# Fitting a nanobody to a CARD domain

How does a binder grip a surface where small hydrophobic patches lie among acidic and basic side chains? That is the problem at this largely helical site on a CARD domain-containing protein from Gadiformes, the cod order.

Target sequence: MEELSRIRADFVQKVPMPFIKGLLDDLWQTKVLSTEDKDSVMENQTSKVDRARCLIDMVMGKGKRASQMMVDSMKVRDMELCISLGLIPSPLPGVGLI

Starting nanobody: EVQLVESGGGLVQPGGSLTLSCAASGFSFAPPIMAWYRQAPGKKRELVAGILFNGITEYMDSVKGRFTISRDNAKNSVYLQMNSLRAEDTAVYYCATGSLRDTSDYFSESNMDLWGQGTLVTVSS

Modelled complex:
């Protein structure tokens, strides 16, 4: 439920612009975001950090189902980034890469 | 309240075709995962086909080339086009929706949150 809230700071700092654009496309295609919402993120903001902040705050404001769709879109697009953000645990706990 | 309502089941001859439909009522927007499962008498429920919000699909081996899953995100609906039906396709077909908890198997039953009541498909001469 609060997964996006927990990772918000890291999301805003870490996610690159292509990832944000992909999330916008997925959330628009599934109707979580309207065309106006998608345009607001891209056109009313000028930096990657501000766009990331606008996106995650907008989705959280739409409720639990919208937040879950964003989480699932992130998992499909870049599972390694999701692990880095702490959104999902490592697939094999205790397995280290050297 | 959210519900899944299946339709399109019925009796059909071997080699025939049916289209199953499932409407996800009460959803404001498309669910992440939609899938069709089936359960024949005396057997475990098994995945027939699954589809993600972005169109990624998976089919069980025995239906590949004969069945096609599709979804309409505007209508929050999923469809199963079944062609070249065989007697072994006889089962109750269930629509399911869910989220990506288990990323190693997108269409695992453990990912499914909501199930329809099922629609019977009978393939008999």
């Amino acid at each position: 439920m609060e997964e996006l809230s927990r990772i918000r700071a890291d999301f805003v700092q870490k996610v690159p612009m292509p990832f944000i654009k992909g999330l916008l496309d997925d959330l628009w295609q599934t109707k979580v975001l309207s065309t106006e919402d998608k345009d607001s993120v891209m056109e009313n903001q000028t930096s990657k950090v501000d766009r990331a902040r606008c996106l995650i705050d907008m989705v959280m404001g739409k409720g639990k189902r919208a937040s879950q769709m964003m989480v699932d879109s992130m998992k499909v697009r870049d599972m390694e980034l999701c692990i880095s953000l702490g959104l999902i645990p490592s697939p094999l706990p205790g397995v280290g890469l050297i | 309240e959210v519900q899944l309502v299946e339709s399109g089941g019925g009796l059909v001859q071997p080699g025939g075709s049916l289209t199953l439909s499932c409407a996800a009522s009460g959803f404001s927007f498309a669910p992440p995962i939609m899938a069709w499962y089936r359960q024949a008498p005396g057997k475990k429920r098994e995945l027939v086909a699954g589809i993600l919000f972005n169109g990624i699909t998976e089919y069980m081996d025995s239906v590949k080339g004969r069945f096609t899953i599709s979804r309409d995100n505007a209508k929050n609906s999923v469809y199963l086009q079944m062609n070249s039906l065989r007697a072994e396709d006889t089962a109750v077909y269930y629509c399911a929706t869910g989220s990506l908890r288990d990323t190693s198997d997108y269409f695992s039953e453990s990912n499914m949150d909501l199930w329809g009541q099922g629609t019977l498909v009978t393939v008999s001469s």

All structures and outcomes here come from computer prediction, with nothing measured at the bench. Numbering runs sequentially along each chain, not by an antibody scheme. Mutations are always in the binder, and each mutant is made from the parent, the best design so far.

## 1. F29L

Problem: Phe29 in CDR1 rests against target Lys31, Val32, Arg65 and Ala66. What does F29L do?

Solution: It is predicted to diminish binding sharply, leaving no reliable pose. Leucine may fit this patch poorly.

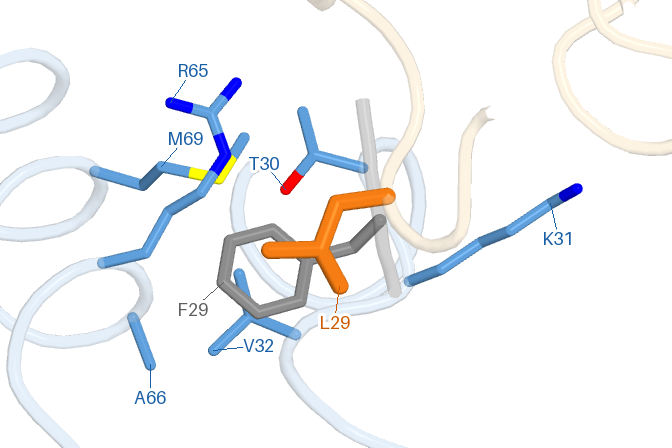
F29L near target Lys31, Val32, Arg65 and Ala66, with the old side chain gray, the new one orange and target residues blue. Dashes in these pictures mark polar contacts in a single prediction; a bond that most other predictions lack is treated as absent in the text.

## 2. P32M+F53K

Problem: Pro32 in CDR1 touches target Met69 and Asp72. Phe53 in CDR2 covers target Asp26, Thr30, Met69, Ser73 and Val76. How does P32M+F53K fare?

Solution: The pair is expected to hurt badly, and placement becomes uncertain. Losing proline's rigidity or the broad aromatic contact could be responsible.

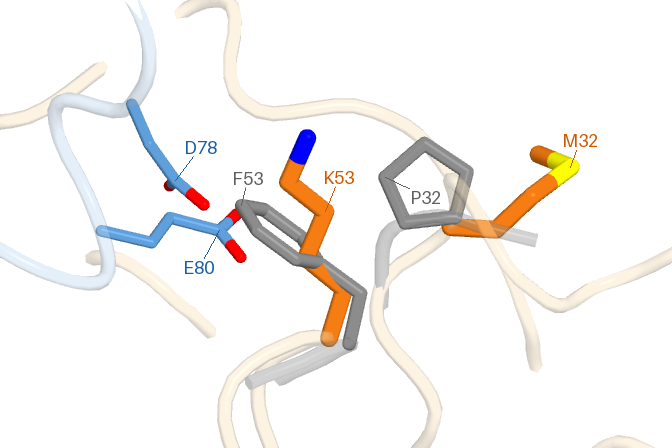
P32M+F53K near target Asp78 and Glu80, with the old binder overlaid on the new pose.

## 3. N54W

Problem: Asn54 in CDR2 only grazes target Gln29 and Val76. What comes of enlarging it with N54W?

Solution: The mutant is far less likely to bind, by the model. No dependable pose emerges, perhaps because tryptophan crowds this edge.

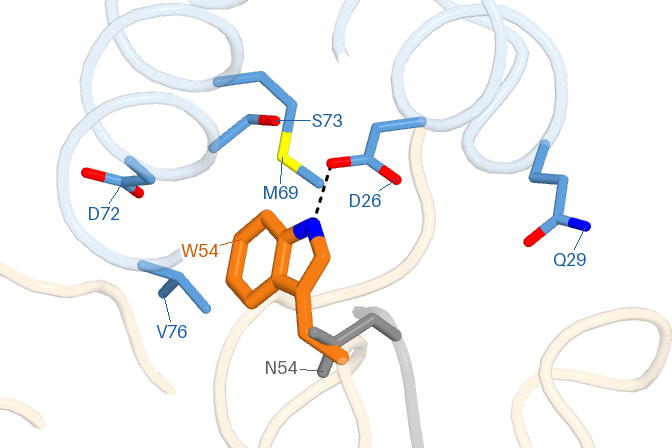
N54W near target Asp26, Gln29 and Val76.

## 4. F27I+L100I

Problem: Phe27 in CDR1 leans on target Arg65. Leu100 in CDR3 touches target Asp72 and makes backbone hydrogen bonds with it and Lys75. What does F27I+L100I do?

Solution: It is predicted to boost binding greatly and becomes the parent. Ile27 has no lasting contact, while Ile100 keeps the bonds and adds packing against target Lys75 and Val76. Binder Ser28, Asn73 and Asn76 gain hydrogen bonds to target Lys31, though binder Phe53 and Ser99 lose some contacts. Isoleucine's branching may seat CDR3 better, but neither mutation is tested alone.

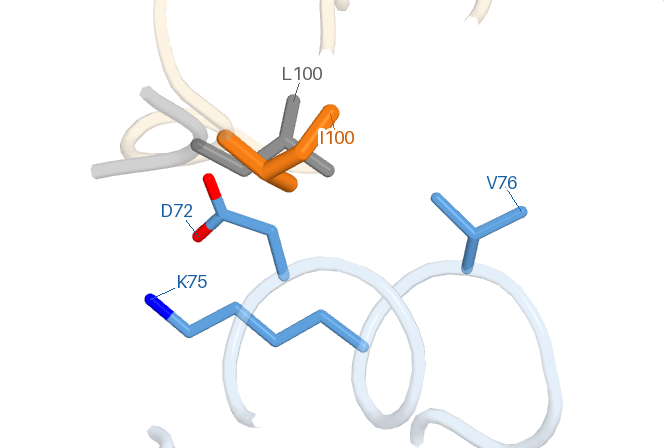
L100I beside target Asp72, Lys75 and Val76.

## 5. A30I+I100L

Problem: Ala30 in CDR1 lies against target Thr30, their backbones hydrogen-bonded. Ile100 contacts target Asp72, Lys75 and Val76. What follows from A30I+I100L?

Solution: This is predicted to be very damaging, with no trustworthy pose. Bulk beside the backbone bond, the return to leucine, or both may be at fault.

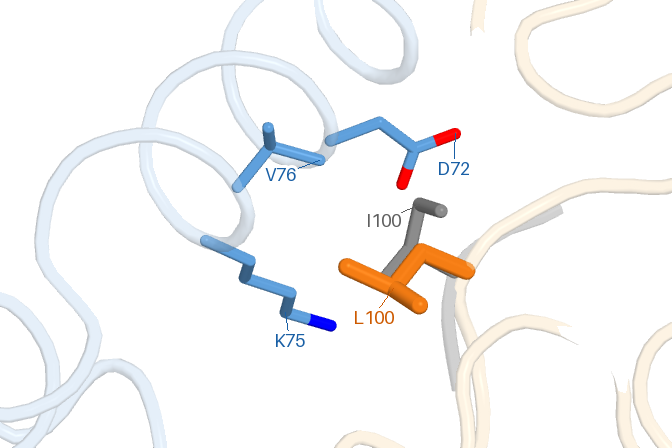
I100L beside target Asp72, Lys75 and Val76.

## 6. F29L+S99K+I100E

Problem: Phe29 now also reaches target Met69. In CDR3, Ser99 brushes target Asp72 and Ile100 presses against it. How does F29L+S99K+I100E compare?

Solution: Predicted binding diminishes steeply, and the pose is unresolved. F29L already hurts alone in mutant 1, and glutamate may also repel target Asp72.

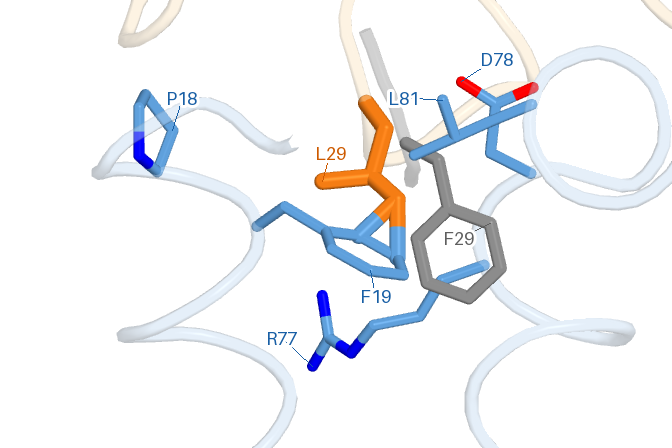
F29L near target Pro18, Phe19 and Leu81, with the old binder overlaid on the new pose.

## 7. A30W+Y106L

Problem: Ala30 adjoins target Thr30, and Tyr106 in CDR3 rests on target Val76. What about A30W+Y106L?

Solution: These mutations are expected to hurt severely, with no clear placement. Tryptophan plausibly forces the paired backbones apart, though losing tyrosine may matter too.

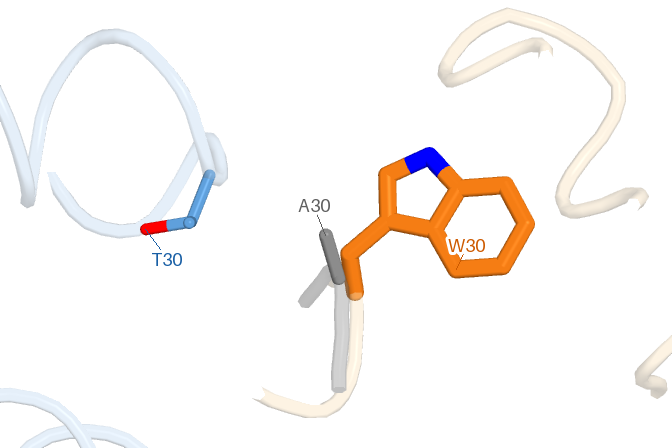
A30W beside target Thr30.

## 8. A30S+I100L

Problem: Ala30 pairs with target Thr30, and Ile100 reaches target Val76. What does A30S+I100L do?

Solution: By the model, this mutant is much less likely to bind. Both positions keep their backbone bonds, but binder Leu100 and Tyr106 lose their packing on target Val76, and binder Ser28 loses its bond to target Lys31. This suggests that shape matters at position 100, although serine may share the blame.

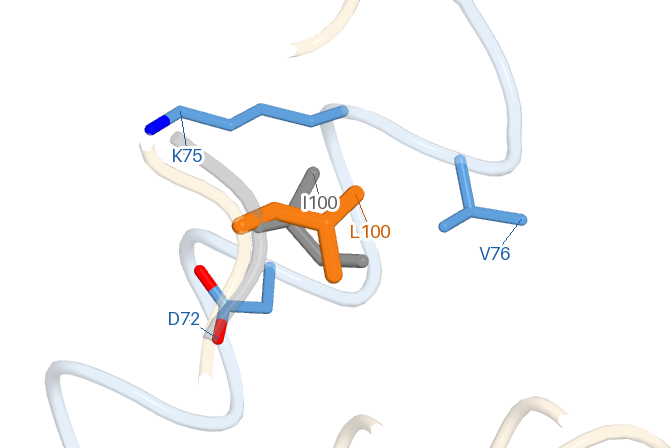
I100L with target Asp72, Lys75 and Val76.

## 9. I27W+L52M+I100W

Problem: Ile27 has no regular partner, while Leu52 in CDR2 and Ile100 both touch target Val76. How does I27W+L52M+I100W fare?

Solution: It is predicted to be highly damaging and yields no settled pose. Crowding around target Val76 is one possible cause.

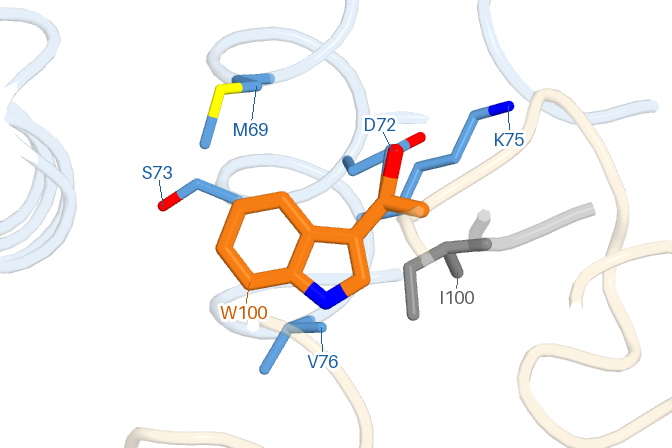
I100W near target Asp72, Lys75 and Val76.

## 10. I27D

Problem: Ile27 makes no consistent contact with the target. What happens with I27D?

Solution: The mutation is expected to help and is carried forward. Asp27 forms a salt bridge with target Arg65, which apparently outweighs the loss of binder Ser28's hydrogen bond to target Lys31.

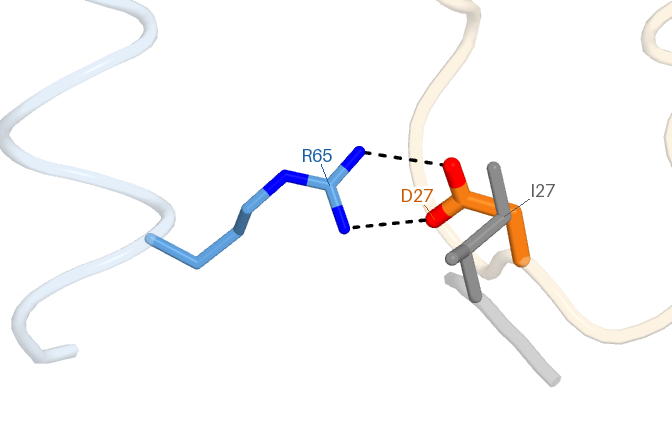
I27D beside target Arg65.

## 11. S28W+F53I+I100R

Problem: Ser28 in CDR1 skims target Lys31, Phe53 covers target Asp26, Thr30, Ser73 and Val76, and Ile100 lies against target Lys75. What does S28W+F53I+I100R do?

Solution: It is predicted to diminish binding greatly, with no convincing pose. Isoleucine cannot match a ring's flat face, and arginine may repel target Lys75, but the effects cannot be separated.

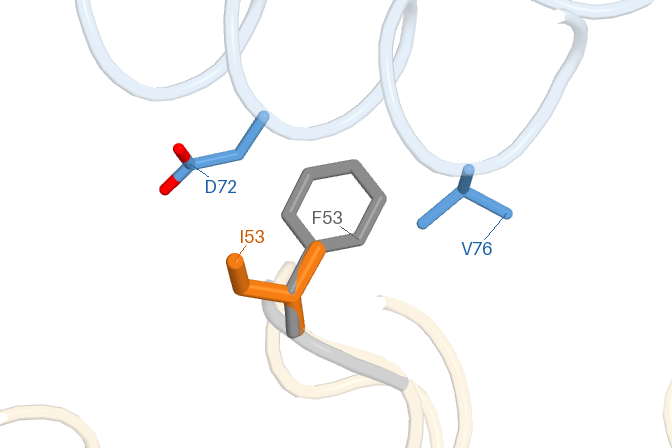
F53I near target Asp72 and Val76, with the old binder overlaid on the new pose.

## 12. A30T+S99R+M112I

Problem: Ala30 pairs with target Thr30, Ser99 grazes target Asp72, and Met112 in CDR3 has no stable contact. How does A30T+S99R+M112I compare?

Solution: The combination is expected to hurt. Arg99 touches target Gln68 and forms a salt bridge with target Asp72, but sits near the positive target Lys75. Thr30 keeps the backbone pairing, while binder Asn73 loses a hydrogen bond to target Gln29. Charge repulsion or threonine's bulk could explain the result.

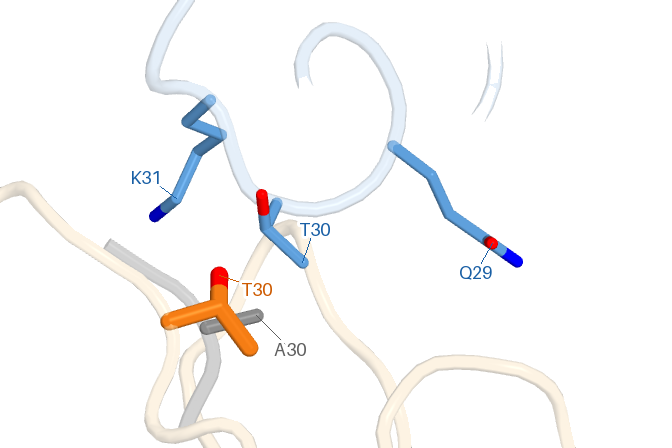
A30T near target Gln29, Thr30 and Lys31.

## 13. F29I+S99G

Problem: Phe29 contacts target Lys31, Val32, Arg65, Ala66 and Met69, and Ser99 just reaches target Asp72. What comes of F29I+S99G?

Solution: It is predicted to be tolerated, with little change, so the parent stays. Ile29 retains all those partners except target Lys31, and binder Ser28, Phe53 and Asn73 gain contacts. A ring seems dispensable here, at least alongside Gly99. The contacts do not explain why leucine fares so differently.

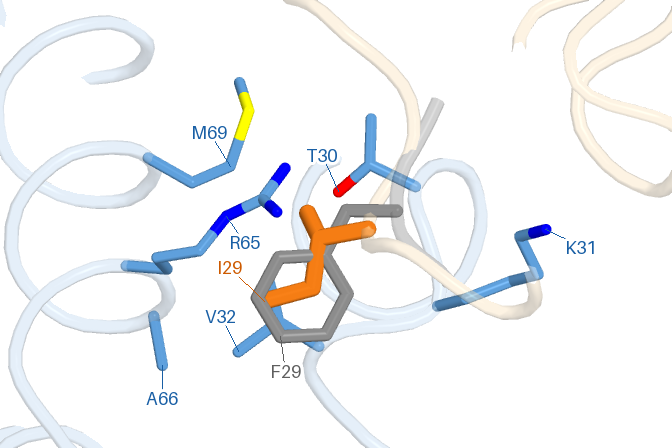
F29I near target Val32, Arg65, Ala66 and Met69.

## 14. F53W+N54H+Y106H

Problem: Phe53 and Tyr106 both press on target Val76, which binder Asn54 only brushes. What does F53W+N54H+Y106H do?

Solution: The model finds this mutant less likely to bind. Trp53 adds a hydrogen bond to target Asp26, but binder His106 scarcely reaches target Val76. Lost hydrophobic cover may cost more than the bond returns.

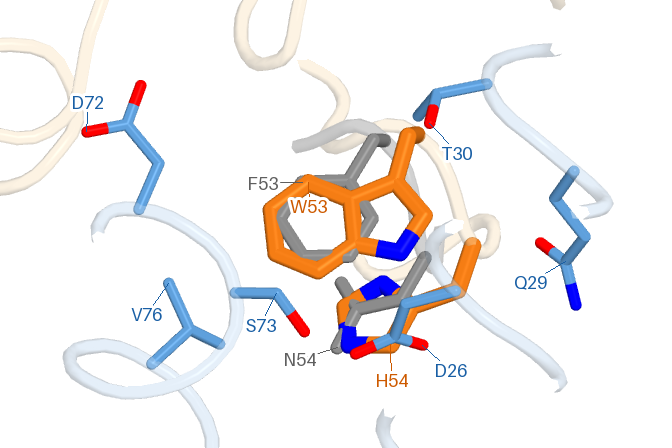
F53W+N54H near target Asp26, Gln29 and Val76.

## 15. A30T+T103P

Problem: Ala30 sits against target Thr30, and Thr103 in CDR3 against target Lys75. How does A30T+T103P fare?

Solution: It is predicted to be damaging. Pro103 touches target Met79 instead, and binder Asn73 again loses its bond to target Gln29. That repeated loss casts suspicion on A30T.

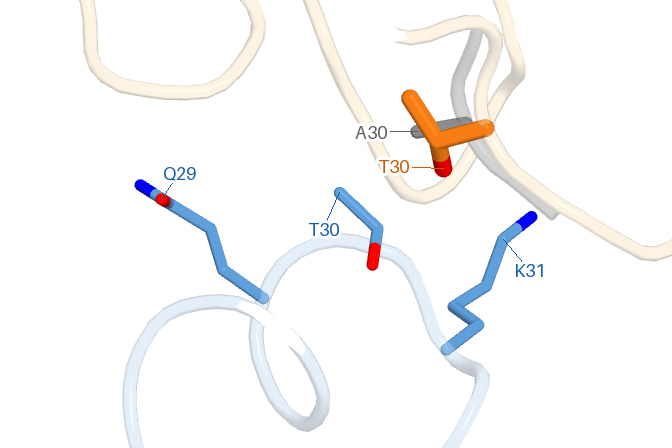
A30T with target Gln29, Thr30 and Lys31.

## 16. S28T+I100L+T103R

Problem: Ser28 grazes target Lys31, while Ile100 and Thr103 both contact target Lys75. What follows from S28T+I100L+T103R?

Solution: The set is expected to hurt greatly, and no reliable pose remains. Leucine may again fit less well, and arginine may repel target Lys75.

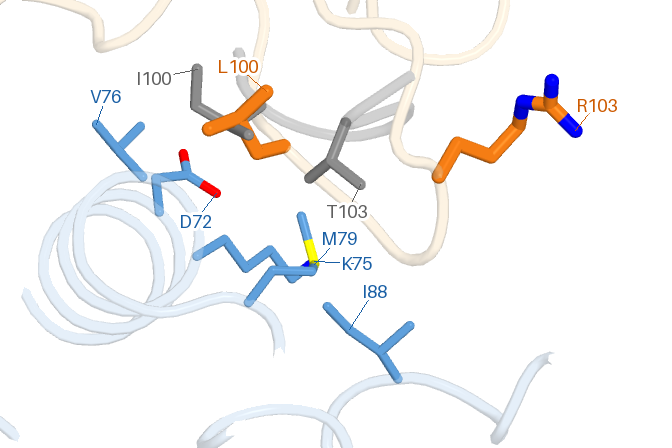
I100L+T103R near target Asp72, Lys75, Val76, Met79 and Ile88.

## 17. S99R+T103P+M112I

Problem: Ser99 skims target Asp72, Thr103 touches target Lys75, and Met112 lacks a steady partner. What does S99R+T103P+M112I do?

Solution: It is predicted to be advantageous and becomes the parent. Arg99 touches target Gln68 and forms a salt bridge with target Asp72, despite the nearby target Lys75. Pro103 nestles against target Lys75, Met79 and Ile88, binder Arg101 gains a backbone hydrogen bond to target Lys75, and Ile112 has no lasting contact. No single mutation can be credited. Each appears with A30T in mutant 12 or 15, which suggests that threonine is the liability there.

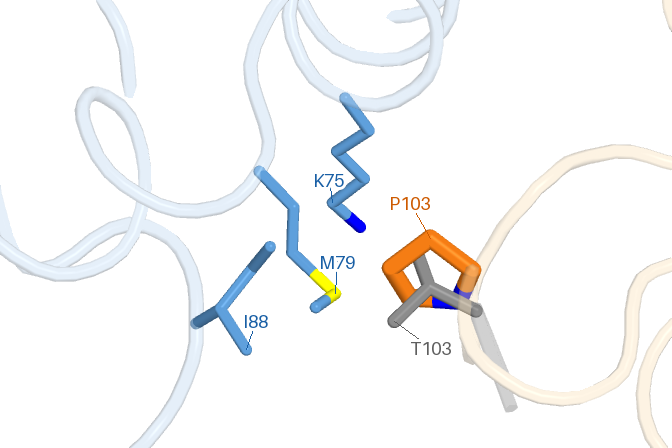
T103P beside target Lys75, Met79 and Ile88.

## What this target wants

Mutant 17 is the best design overall and is predicted to be far more likely to bind than the start. It carries F27D+S99R+L100I+T103P+M112I.

Final sequence: EVQLVESGGGLVQPGGSLTLSCAASGDSFAPPIMAWYRQAPGKKRELVAGILFNGITEYMDSVKGRFTISRDNAKNSVYLQMNSLRAEDTAVYYCATGRIRDPSDYFSESNIDLWGQGTLVTVSS

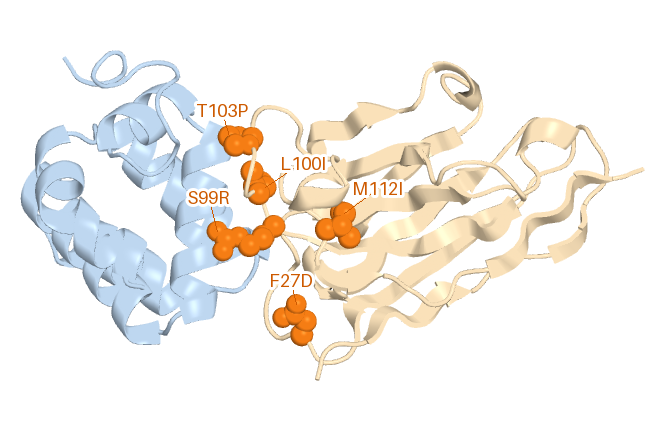
The final complex, with the target pale blue, the binder pale orange and side chains that differ from the start as orange spheres.

In CDR1, the predictions favor aspartate at position 27, opposite target Arg65, the only gain traced to a single mutation. Position 29 suits phenylalanine, or apparently isoleucine, against target Val32, Ala66 and Met69. Alanine is favored at 30, where the backbones meet, although its replacements are never tested alone. Framework Asn73, Ala74 and Asn76 add hydrogen bonds to target Lys31.

Around target Val76, the predictions favor hydrophobic cover from binder Leu52, Phe53, Ile100 and Tyr106. In combination, they also favor arginine at 99 facing target Asp72 and proline at 103 against target Met79 and Ile88. They argue against leucine at 29 and tryptophan at 54 and, less directly, against enlarging Ala30, replacing Ile100 or removing the ring at 53.